Shaping a minibinder for a bacterial LysM domain-containing protein

How can a small helical protein cover a surface that mixes oily side chains with charges of both signs? This site on a bacterial LysM domain-containing protein offers strands rich in hydrophobic and aromatic residues, bordered by loops that carry lysine, arginine and glutamate. All structures and mutation effects here are inferred from computer predictions, not measured.

Target sequence: MRGVGWLLPWVLGLSACSFSQPAAPIRDAAHHGGHTVHHPVRPAIDRVTVREGDNLFRIAFDHGLDYRQLAQWNGLADPDKIRVGDSLRLTPPPERAPDDTPLVVNPAPPTVKSAPPTNAVEDMTDAAPSGWVWPAKGRVVTAFGGRAGAKGIDIAGKPNSPVLAAAPGRVIYVGAGLRGYGKLVIVKHSNILLSAYGHNDRVLVAEGQTVRLGQPIAAMGNTDAERVKLHFEIREYGKPVDPMTYLSGTPD

Starting binder, 65 residues: MDDVRRFVYRLVRDAMTLPGEHVDNILDFVLDIIRDGGRDDLKDEAREKMLLARNGELDESFLED

Backbone model:
């Protein structure tokens, strides 16, 4: 029993000192960039200052924005490159493109080819994937949310038809121990994005395996389901989100 | 042993490599997914292991239990 005595984190329930907090100092612009980050400004929600522990995805999620649009409005080619103290726009910039803002990071890809051109993978699971494909052929028979509170979408298809990785990533779970999901694969795409693929008849990948966009990872089944279908979830920071916002940008 | 318990512990272990607020996000994810998958029996154990991870005291040997 260890793990316990000195782990008084519950005593951290110092929340019992709940009286404590109201007067907490304001934000932590302790070091102040000089402008005083000041007051918690709701009115000027067209900008936010990045704080310790923030990242672009979290900020976008908190403000109801698409993180790719947020990155675009701020000239960020890599969403992970924001830094504490940066001021991010939460609205589209003026139509005039900021000069000097170097998109130098990614000049158009001319191609001095160097590498094998296959979909060489991003083994870097920390970057948000840039493209998504539908993980299965079929008809969406359950939409996200709704009265039942569905945590993803269901796509009805043929038995044993391929289930594809909707984005590149690494498999972090293969198993059937989560009730209601059947044979389940979970793929991690970045520090904040995961996708889950449920009801499979057979899984074609193993935990720890890197997968590429569109790679077959399972055969569609009906495990723990009332019919042959794929249950597909995308989770941001662990919370289910509507997969159609990621998939809707895909043509056919 | 148990595939869900192993999954939970692996995520807790990996949380040790993240900045502190990401650790809280990992805990929320773990608690949400085990609830959604009918394994609420693991919630107290997951919380305990995550507290150890936040304090830098997680013993990874439990993954071999």
């Amino acid at each position: 029993m260890r793990g316990v005595g000195w782990l008084l984190p519950w005593v951290l329930g110092l929340s019992a000192c709940s009286f404590s907090q109201p007067a907490a100092p304001i934000r932590d612009a302790a070091h102040h960039g000089g402008h005083t980050v000041h007051h918690p400004v709701r009115p000027a929600i067209d900008r936010v200052t990045v704080r310790e522990g923030d990242n672009l995805f979290r900020i976008a999620f908190d403000h109801g924005l698409d993180y790719r649009q947020l990155a675009q409005w701020n000239g960020l080619a890599d969403p992970d490159k924001i830094r504490v103290g940066d001021s991010l726009r939460l609205t589209p910039p003026p139509e005039r493109a900021p000069d000097d803002t170097p998109l130098v990071v990614n000049p158009a890809p001319p191609t001095v080819k160097s590498a094998p051109p296959t979909n060489a993978v991003e083994d870097m699971t920390d970057a948000a994937p840039s493209g998504w494909v539908w993980p299965a052929k079929g008809r969406v028979v359950t939409a996200f949310g709704g009265r039942a509170g569905a945590k993803g979408i269901d796509i009805a298809g043929k038995p044993n038809s391929p289930v594809l990785a909707a984005a590149p990533g690494r498999v972090i779970y293969v198993g059937a121990g989560l009730r209601g999901y059947g044979k389940l694969v979970i793929v991690k795409h970045s520090n904040i994005l995961l996708s889950a693929y449920g009801h499979n008849d057979r899984v074609l990948v193993a935990e720890g395996q890197t997968v590429r966009l569109g790679q077959p990872i399972a055969a569609m089944g009906n495990t723990d389901a009332e019919r042959v279908k794929l249950h597909f979830e995308i989770r941001e920071y662990g919370k289910p989100v509507d997969p159609m916002t990621y998939l809707s940008g895909t043509p056919d | 042993m148990d595939d869900v318990r192993r999954f939970v512990y692996r995520l807790v272990r990996d949380a040790m490599t993240l900045p502190g607020e990401h650790v809280d996000n990992i805990l929320d994810f773990v608690l949400d997914i085990i609830r959604d998958g009918g394994r609420d029996d693991l919630k107290d154990e997951a919380r305990e292991k995550m507290l150890l991870a936040r304090n830098g005291e997680l013993d990874e040997s439990f993954l071999e239990d």

At the start, the binder's first helix sets Phe7 against target Ile172, Tyr173 and Ile186, while its Arg6 and Arg10 pair with target Glu207. The second helix rests Phe29 against target Leu194, Arg235 and Gly238, and presents Asp32 and Asp36 to nearby positive charges. Each round mutates the incumbent, meaning the best binder so far, and is judged against it.

1. What does Asp28Gly do in the second helix? Result: The modelled interaction is about as strong as before, and the starting design remains the incumbent. Neither residue keeps a steady contact with the target. The binder shifts and its Asp32 loses a salt bridge to target Lys239, which suggests that this pairing is dispensable.

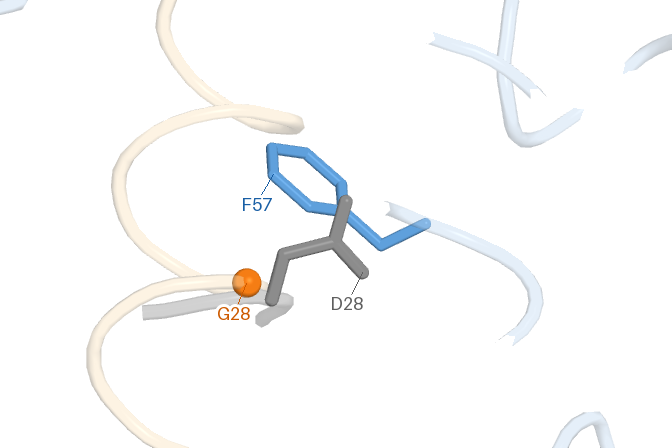
Asp28Gly is shown near target Phe57, with the old side chain in gray, the new residue in orange and the target's residues in blue. In every panel, a dashed line is a polar contact in that particular model; the description keeps to bonds found in a majority of the models.

2. What follows from Asn25Ser in the second helix together with Phe62Glu near the C-terminus? Result: The pair is predicted to stabilize the complex, and both mutations carry forward. Serine lies against target Tyr237 as asparagine does, while position 62 has no lasting contact in either form. In the shifted pose, binder Arg10 meets target Ile172, and binder Asp32 trades target Lys239 for Arg235. Better seating may explain the gain, but neither mutation can be credited alone.

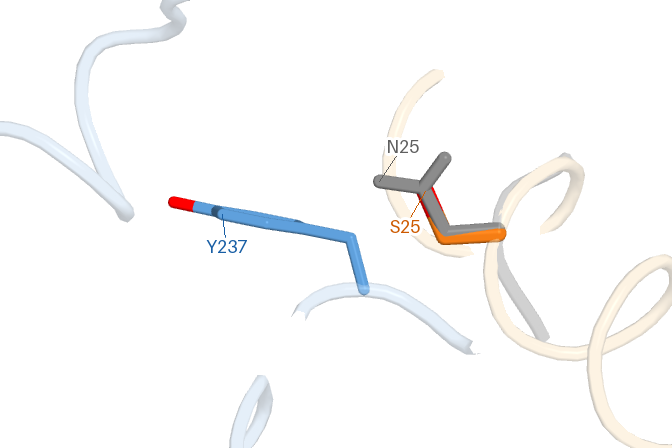
Asn25Ser is shown beside target Tyr237.

3. How does Asp32Trp fare in the second helix? Result: The modelled interaction gets much weaker, so the incumbent stays. Tryptophan leans against target Tyr181 and Arg235 but cannot form aspartate's salt bridge with the latter. The binder moves, and its Ile33 loses contact with Tyr181. The large ring probably disturbs neighboring packing as well as removing a complementary charge.

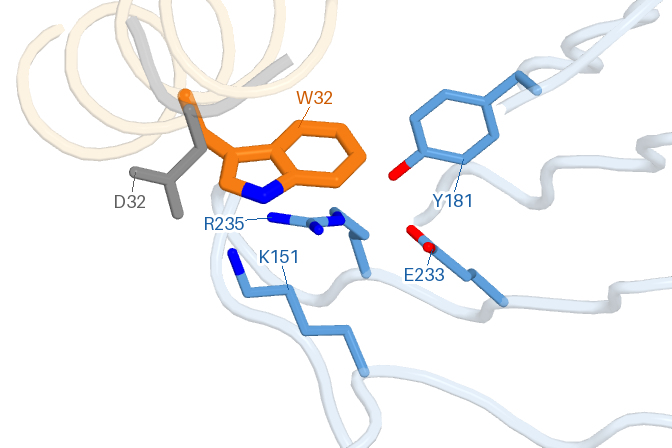
Asp32Trp is shown among target Lys151, Tyr181, Glu233 and Arg235.

4. What is the effect of Leu11Ile in the first helix? Result: It is predicted to destabilize the complex greatly and is dropped. Both isomers only graze target Ile172, so the contacts do not explain the loss, although the pose shifts. Isoleucine branches closer to the backbone, which may suit this helix or its packing less well.

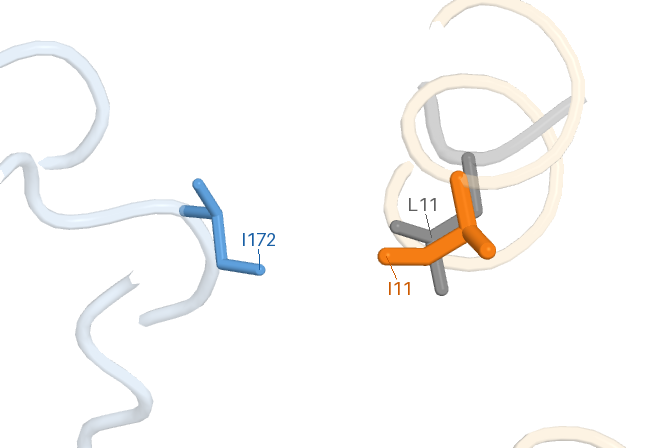
Leu11Ile is shown next to target Ile172.

5. What happens when the second helix takes both Glu21Arg and Ile34Trp? Result: The incumbent holds, as the modelled interaction becomes far weaker. Arg21 reaches target Phe57, where glutamate has no steady partner, while Trp34 loses isoleucine's faint contact with target Leu178. The charge reversal or the added bulk could be behind the shifted pose, and this round cannot separate them.

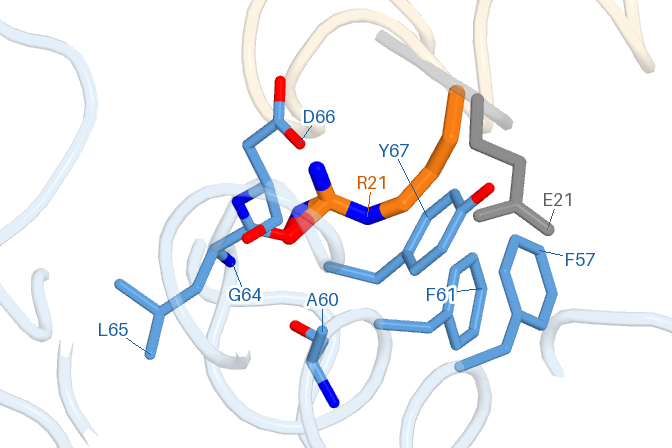
Glu21Arg is shown with target residues including Phe57, Phe61, Asp66 and Tyr67.

6. What comes of Thr17Trp in the first helix plus Gly38Tyr in the loop after the second? Result: A large destabilization is predicted, and neither mutation is kept. In the incumbent, Thr17 has no lasting target contact and Gly38 just brushes target Arg179. The variant cannot be placed reliably on the target, so its contacts offer no explanation and either aromatic could be responsible.

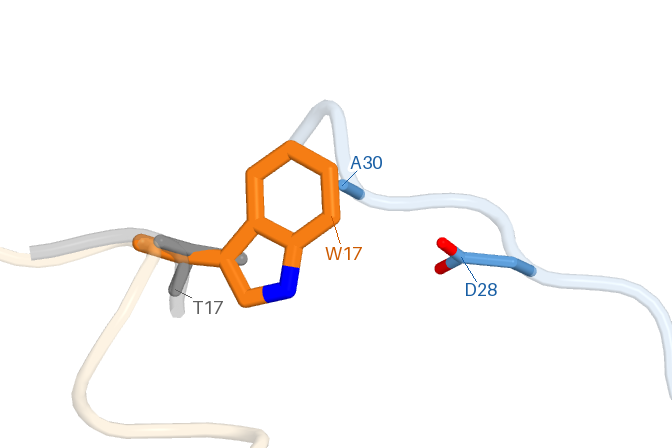
Thr17Trp is overlaid on the incumbent's pose, near target Asp28 and Ala30.

7. How does the complex respond to Arg10Tyr and Arg35Asp, in the first and second helices respectively? Result: The modelled interaction gets weaker, and the pair is set aside. Tyr10 still touches target Ile172 but lacks arginine's hydrogen bond to that residue's backbone and its salt bridge to target Glu207. Asp35 removes a positive charge from beside target Lys151 without gaining a partner. The losses at position 10 plausibly outweigh any relief from repulsion.

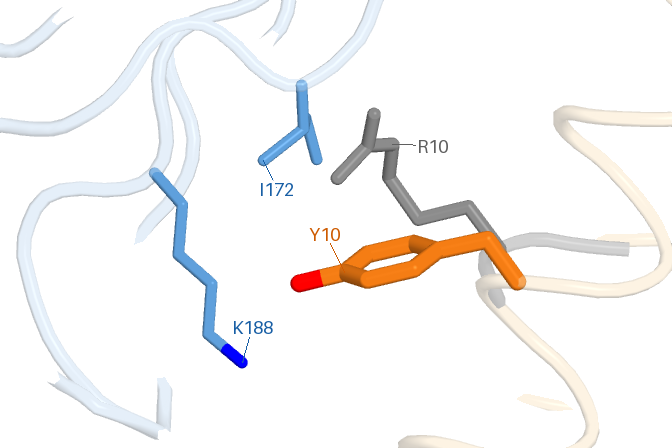
Arg10Tyr is shown with target Ile172 and Lys188.

8. What does Glu60Gly do in the C-terminal loop? Result: Predicted stability is essentially unchanged, so the incumbent remains. Position 60 has no steady target partner either way. As the pose shifts, binder Asp32 switches from target Arg235 back to Lys239, and binder Arg10 stops packing against target Ile172. Those details seem able to vary at little cost.

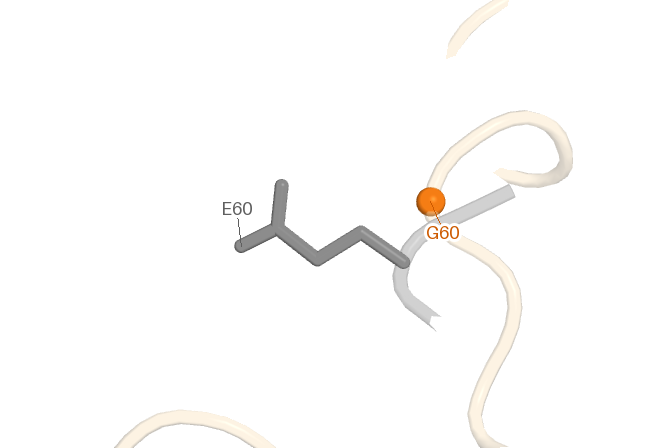
Glu60Gly is shown with no target residue close enough to draw.

9. What is the outcome of Arg10Lys in the first helix with Ser25Met in the second? Result: Together they are predicted to destabilize the complex and are not retained. Lysine preserves the salt bridge to target Glu207 but gives up arginine's packing and backbone hydrogen bond at target Ile172. Methionine keeps the contact with target Tyr237 and adds Ile192. Charge alone may be insufficient at position 10, though Met25 could also carry the penalty.

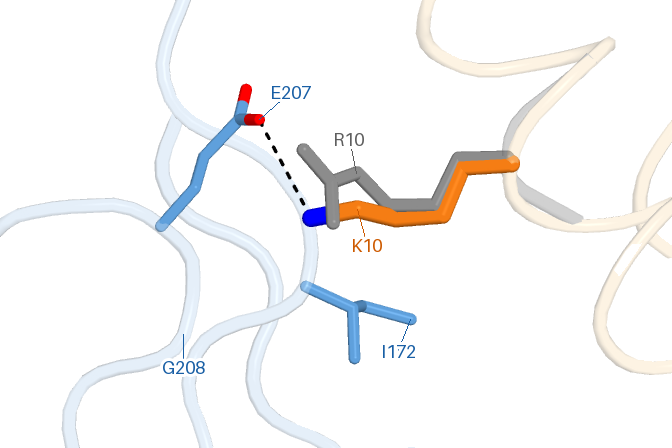
Arg10Lys is shown with target Ile172, Glu207 and Gly208.

10. How does Leu11Gln fare in the first helix? Result: The modelled interaction holds about level, and the incumbent keeps its place. Glutamine, like leucine, only skims target Ile172. Binder Arg10 loses its packing there and binder Asp32 its bridge to target Arg235, without evident harm. Since a polar residue is tolerated where isoleucine is not, shape near the backbone probably matters more here than hydrophobicity.

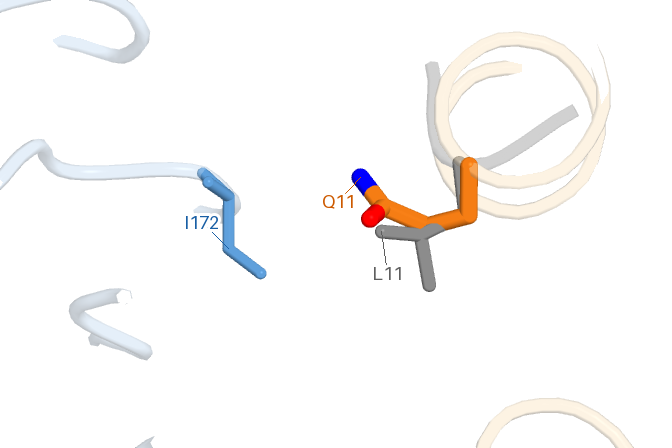
Leu11Gln is shown beside target Ile172.

11. What follows from Asp36Phe, late in the second helix? Result: The complex is predicted to be less stable, so aspartate stays. It lies against target Lys151 and Tyr181 and forms a salt bridge with the lysine, whereas phenylalanine retains only the Tyr181 contact. An aromatic ring appears to be a poor exchange for an acid at this positively charged edge.

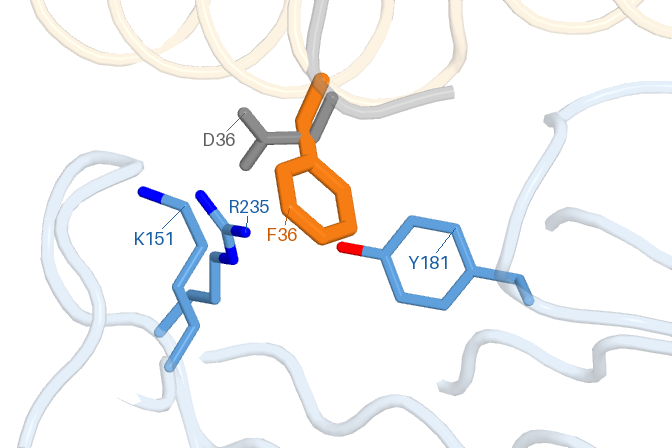
Asp36Phe is shown among target Lys151, Tyr181 and Arg235.

12. What happens with Asp3Phe in the first helix and Glu21Trp in the second? Result: The modelled interaction weakens sharply, and both are dropped. In the incumbent, Asp3 rests against target Tyr173 and hydrogen-bonds to it and to the backbone of target Gly177, while Glu21 has no regular partner. Phenylalanine's side chain cannot make those bonds, but the variant's placement is too uncertain to assign a cause.

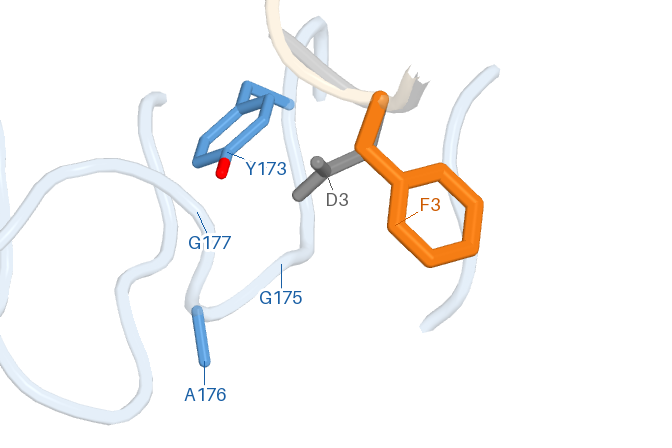
Asp3Phe is overlaid on the incumbent's pose, with target Tyr173, Gly175, Ala176 and Gly177.

13. What is the effect of Ile26Met in the second helix? Result: The modelled interaction gets stronger, making this variant the incumbent. Isoleucine has no steady target contact, and methionine makes only a glancing one with target Lys188. That hardly accounts for the gain, although a flexible, unbranched side chain may sit more comfortably in the helix.

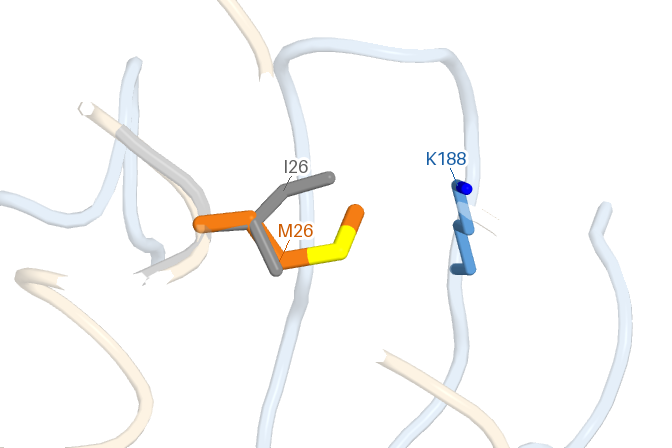
Ile26Met is shown near target Lys188.

14. What does Gly37Gln do at the end of the second helix? Result: It is predicted to stabilize the complex and joins the incumbent. Glycine offers only a hydrogen bond between its backbone and that of target Arg179. Glutamine also bonds to that backbone and lies along target Leu178 and Arg179, so fuller coverage of this loop probably helps. In the adjusted pose, binder Phe7 reaches Leu178 and binder Arg6 bonds to the backbone of target Val174. Binder Asp3 leaves target Tyr173 and Ala176 and settles against Gly177.

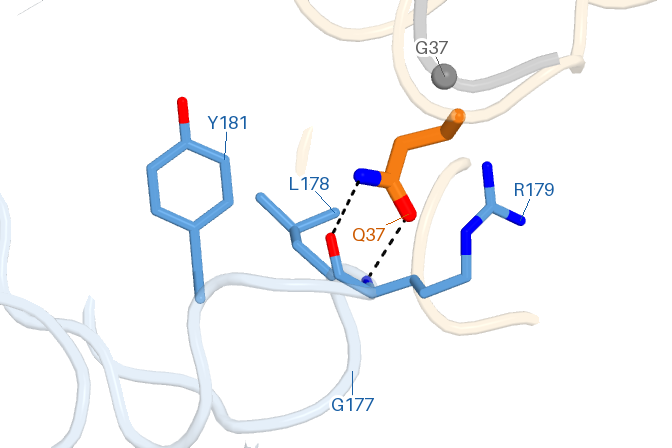
Gly37Gln is shown with target Gly177, Leu178, Arg179 and Tyr181.

15. How does Gly38Trp fare in the adjoining loop? Result: The modelled interaction becomes much weaker, and glycine is retained. Tryptophan turns a light touch on target Arg179 into fuller packing, but the binder adopts a different pose. Together with round 6, this suggests that the loop needs glycine's small size or backbone freedom.

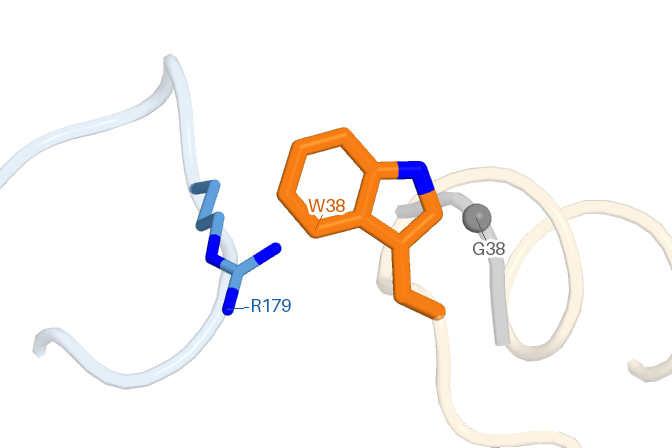
Gly38Trp is shown beside target Arg179.

16. What comes of Arg6Tyr in the first helix with Phe29His in the second? Result: The pair is predicted to destabilize the complex, leaving the incumbent in place. Tyr6 contacts target Trp6, Tyr173 and Glu207, but replaces the Glu207 salt bridge with a hydrogen bond and loses the bond to target Val174. His29 keeps target Gly238 and gains Lys239 while losing phenylalanine's contacts with Ile186, Leu194 and Arg235. Lost charge pairing, reduced hydrophobic burial or both could explain the outcome.

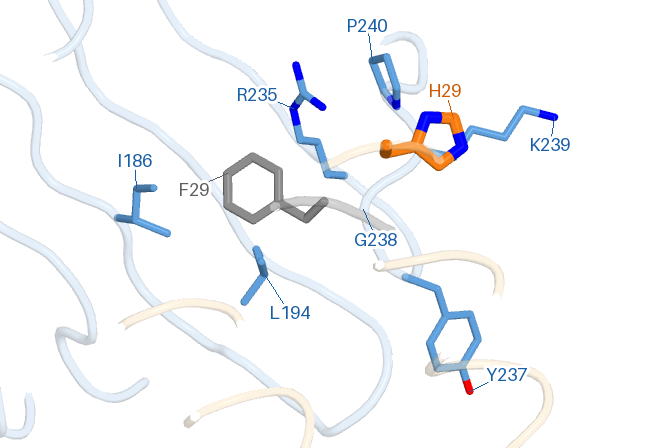
Phe29His is shown with target residues including Ile186, Leu194, Arg235, Gly238 and Lys239.

The best design overall is the incumbent from round 14, which carries Asn25Ser, Ile26Met, Gly37Gln and Phe62Glu. Its modelled interaction is far stronger than the starting design's, and its interface is predicted with confidence.

Final binder: MDDVRRFVYRLVRDAMTLPGEHVDSMLDFVLDIIRDQGRDDLKDEAREKMLLARNGELDESELED

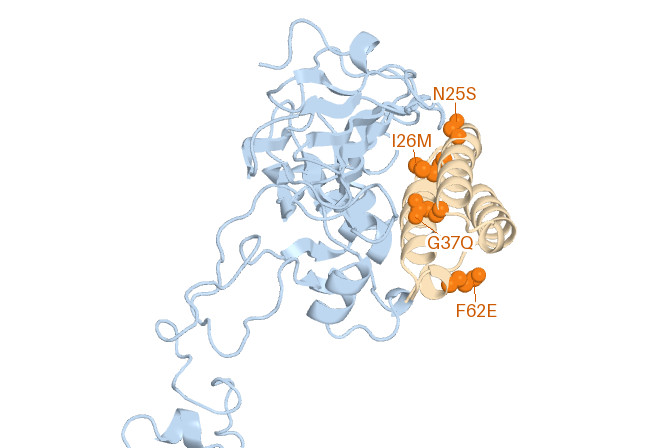
The whole final complex is shown with the target in pale blue, the binder in pale orange and the side chains that differ from the start as orange spheres.

What does this target want from a binder? The predictions favor a hydrophobic center, with binder Phe7 against target Tyr173, Leu178 and Ile186, and binder Phe29 against target Ile186 and Leu194. Binder Val4 and Ile33 add cover for target Leu178. This picture rests mainly on contacts, since only Phe29 among these is mutated, and never alone.

Around that center, the predictions favor complementary charges. Binder arginines at 6 and 10 pair with target Glu207, binder Asp14 with target Lys188, and binder Asp32 with target Lys151 and Arg235. Aspartate also outperforms phenylalanine at binder position 36, although in the final complex its contact is a backbone hydrogen bond to target Arg179. Elsewhere on the binder, the preferred choices are glutamine at 37 to lie along the target's loop, methionine at 26, and serine at 25 together with glutamate at 62.

The predictions argue against aromatic replacements for binder Asp32, Asp36 or Gly38, and against isoleucine at 11, where leucine and glutamine both serve. They favor a larger side chain only where it fits without sacrificing the surrounding packing or the overall match of charges.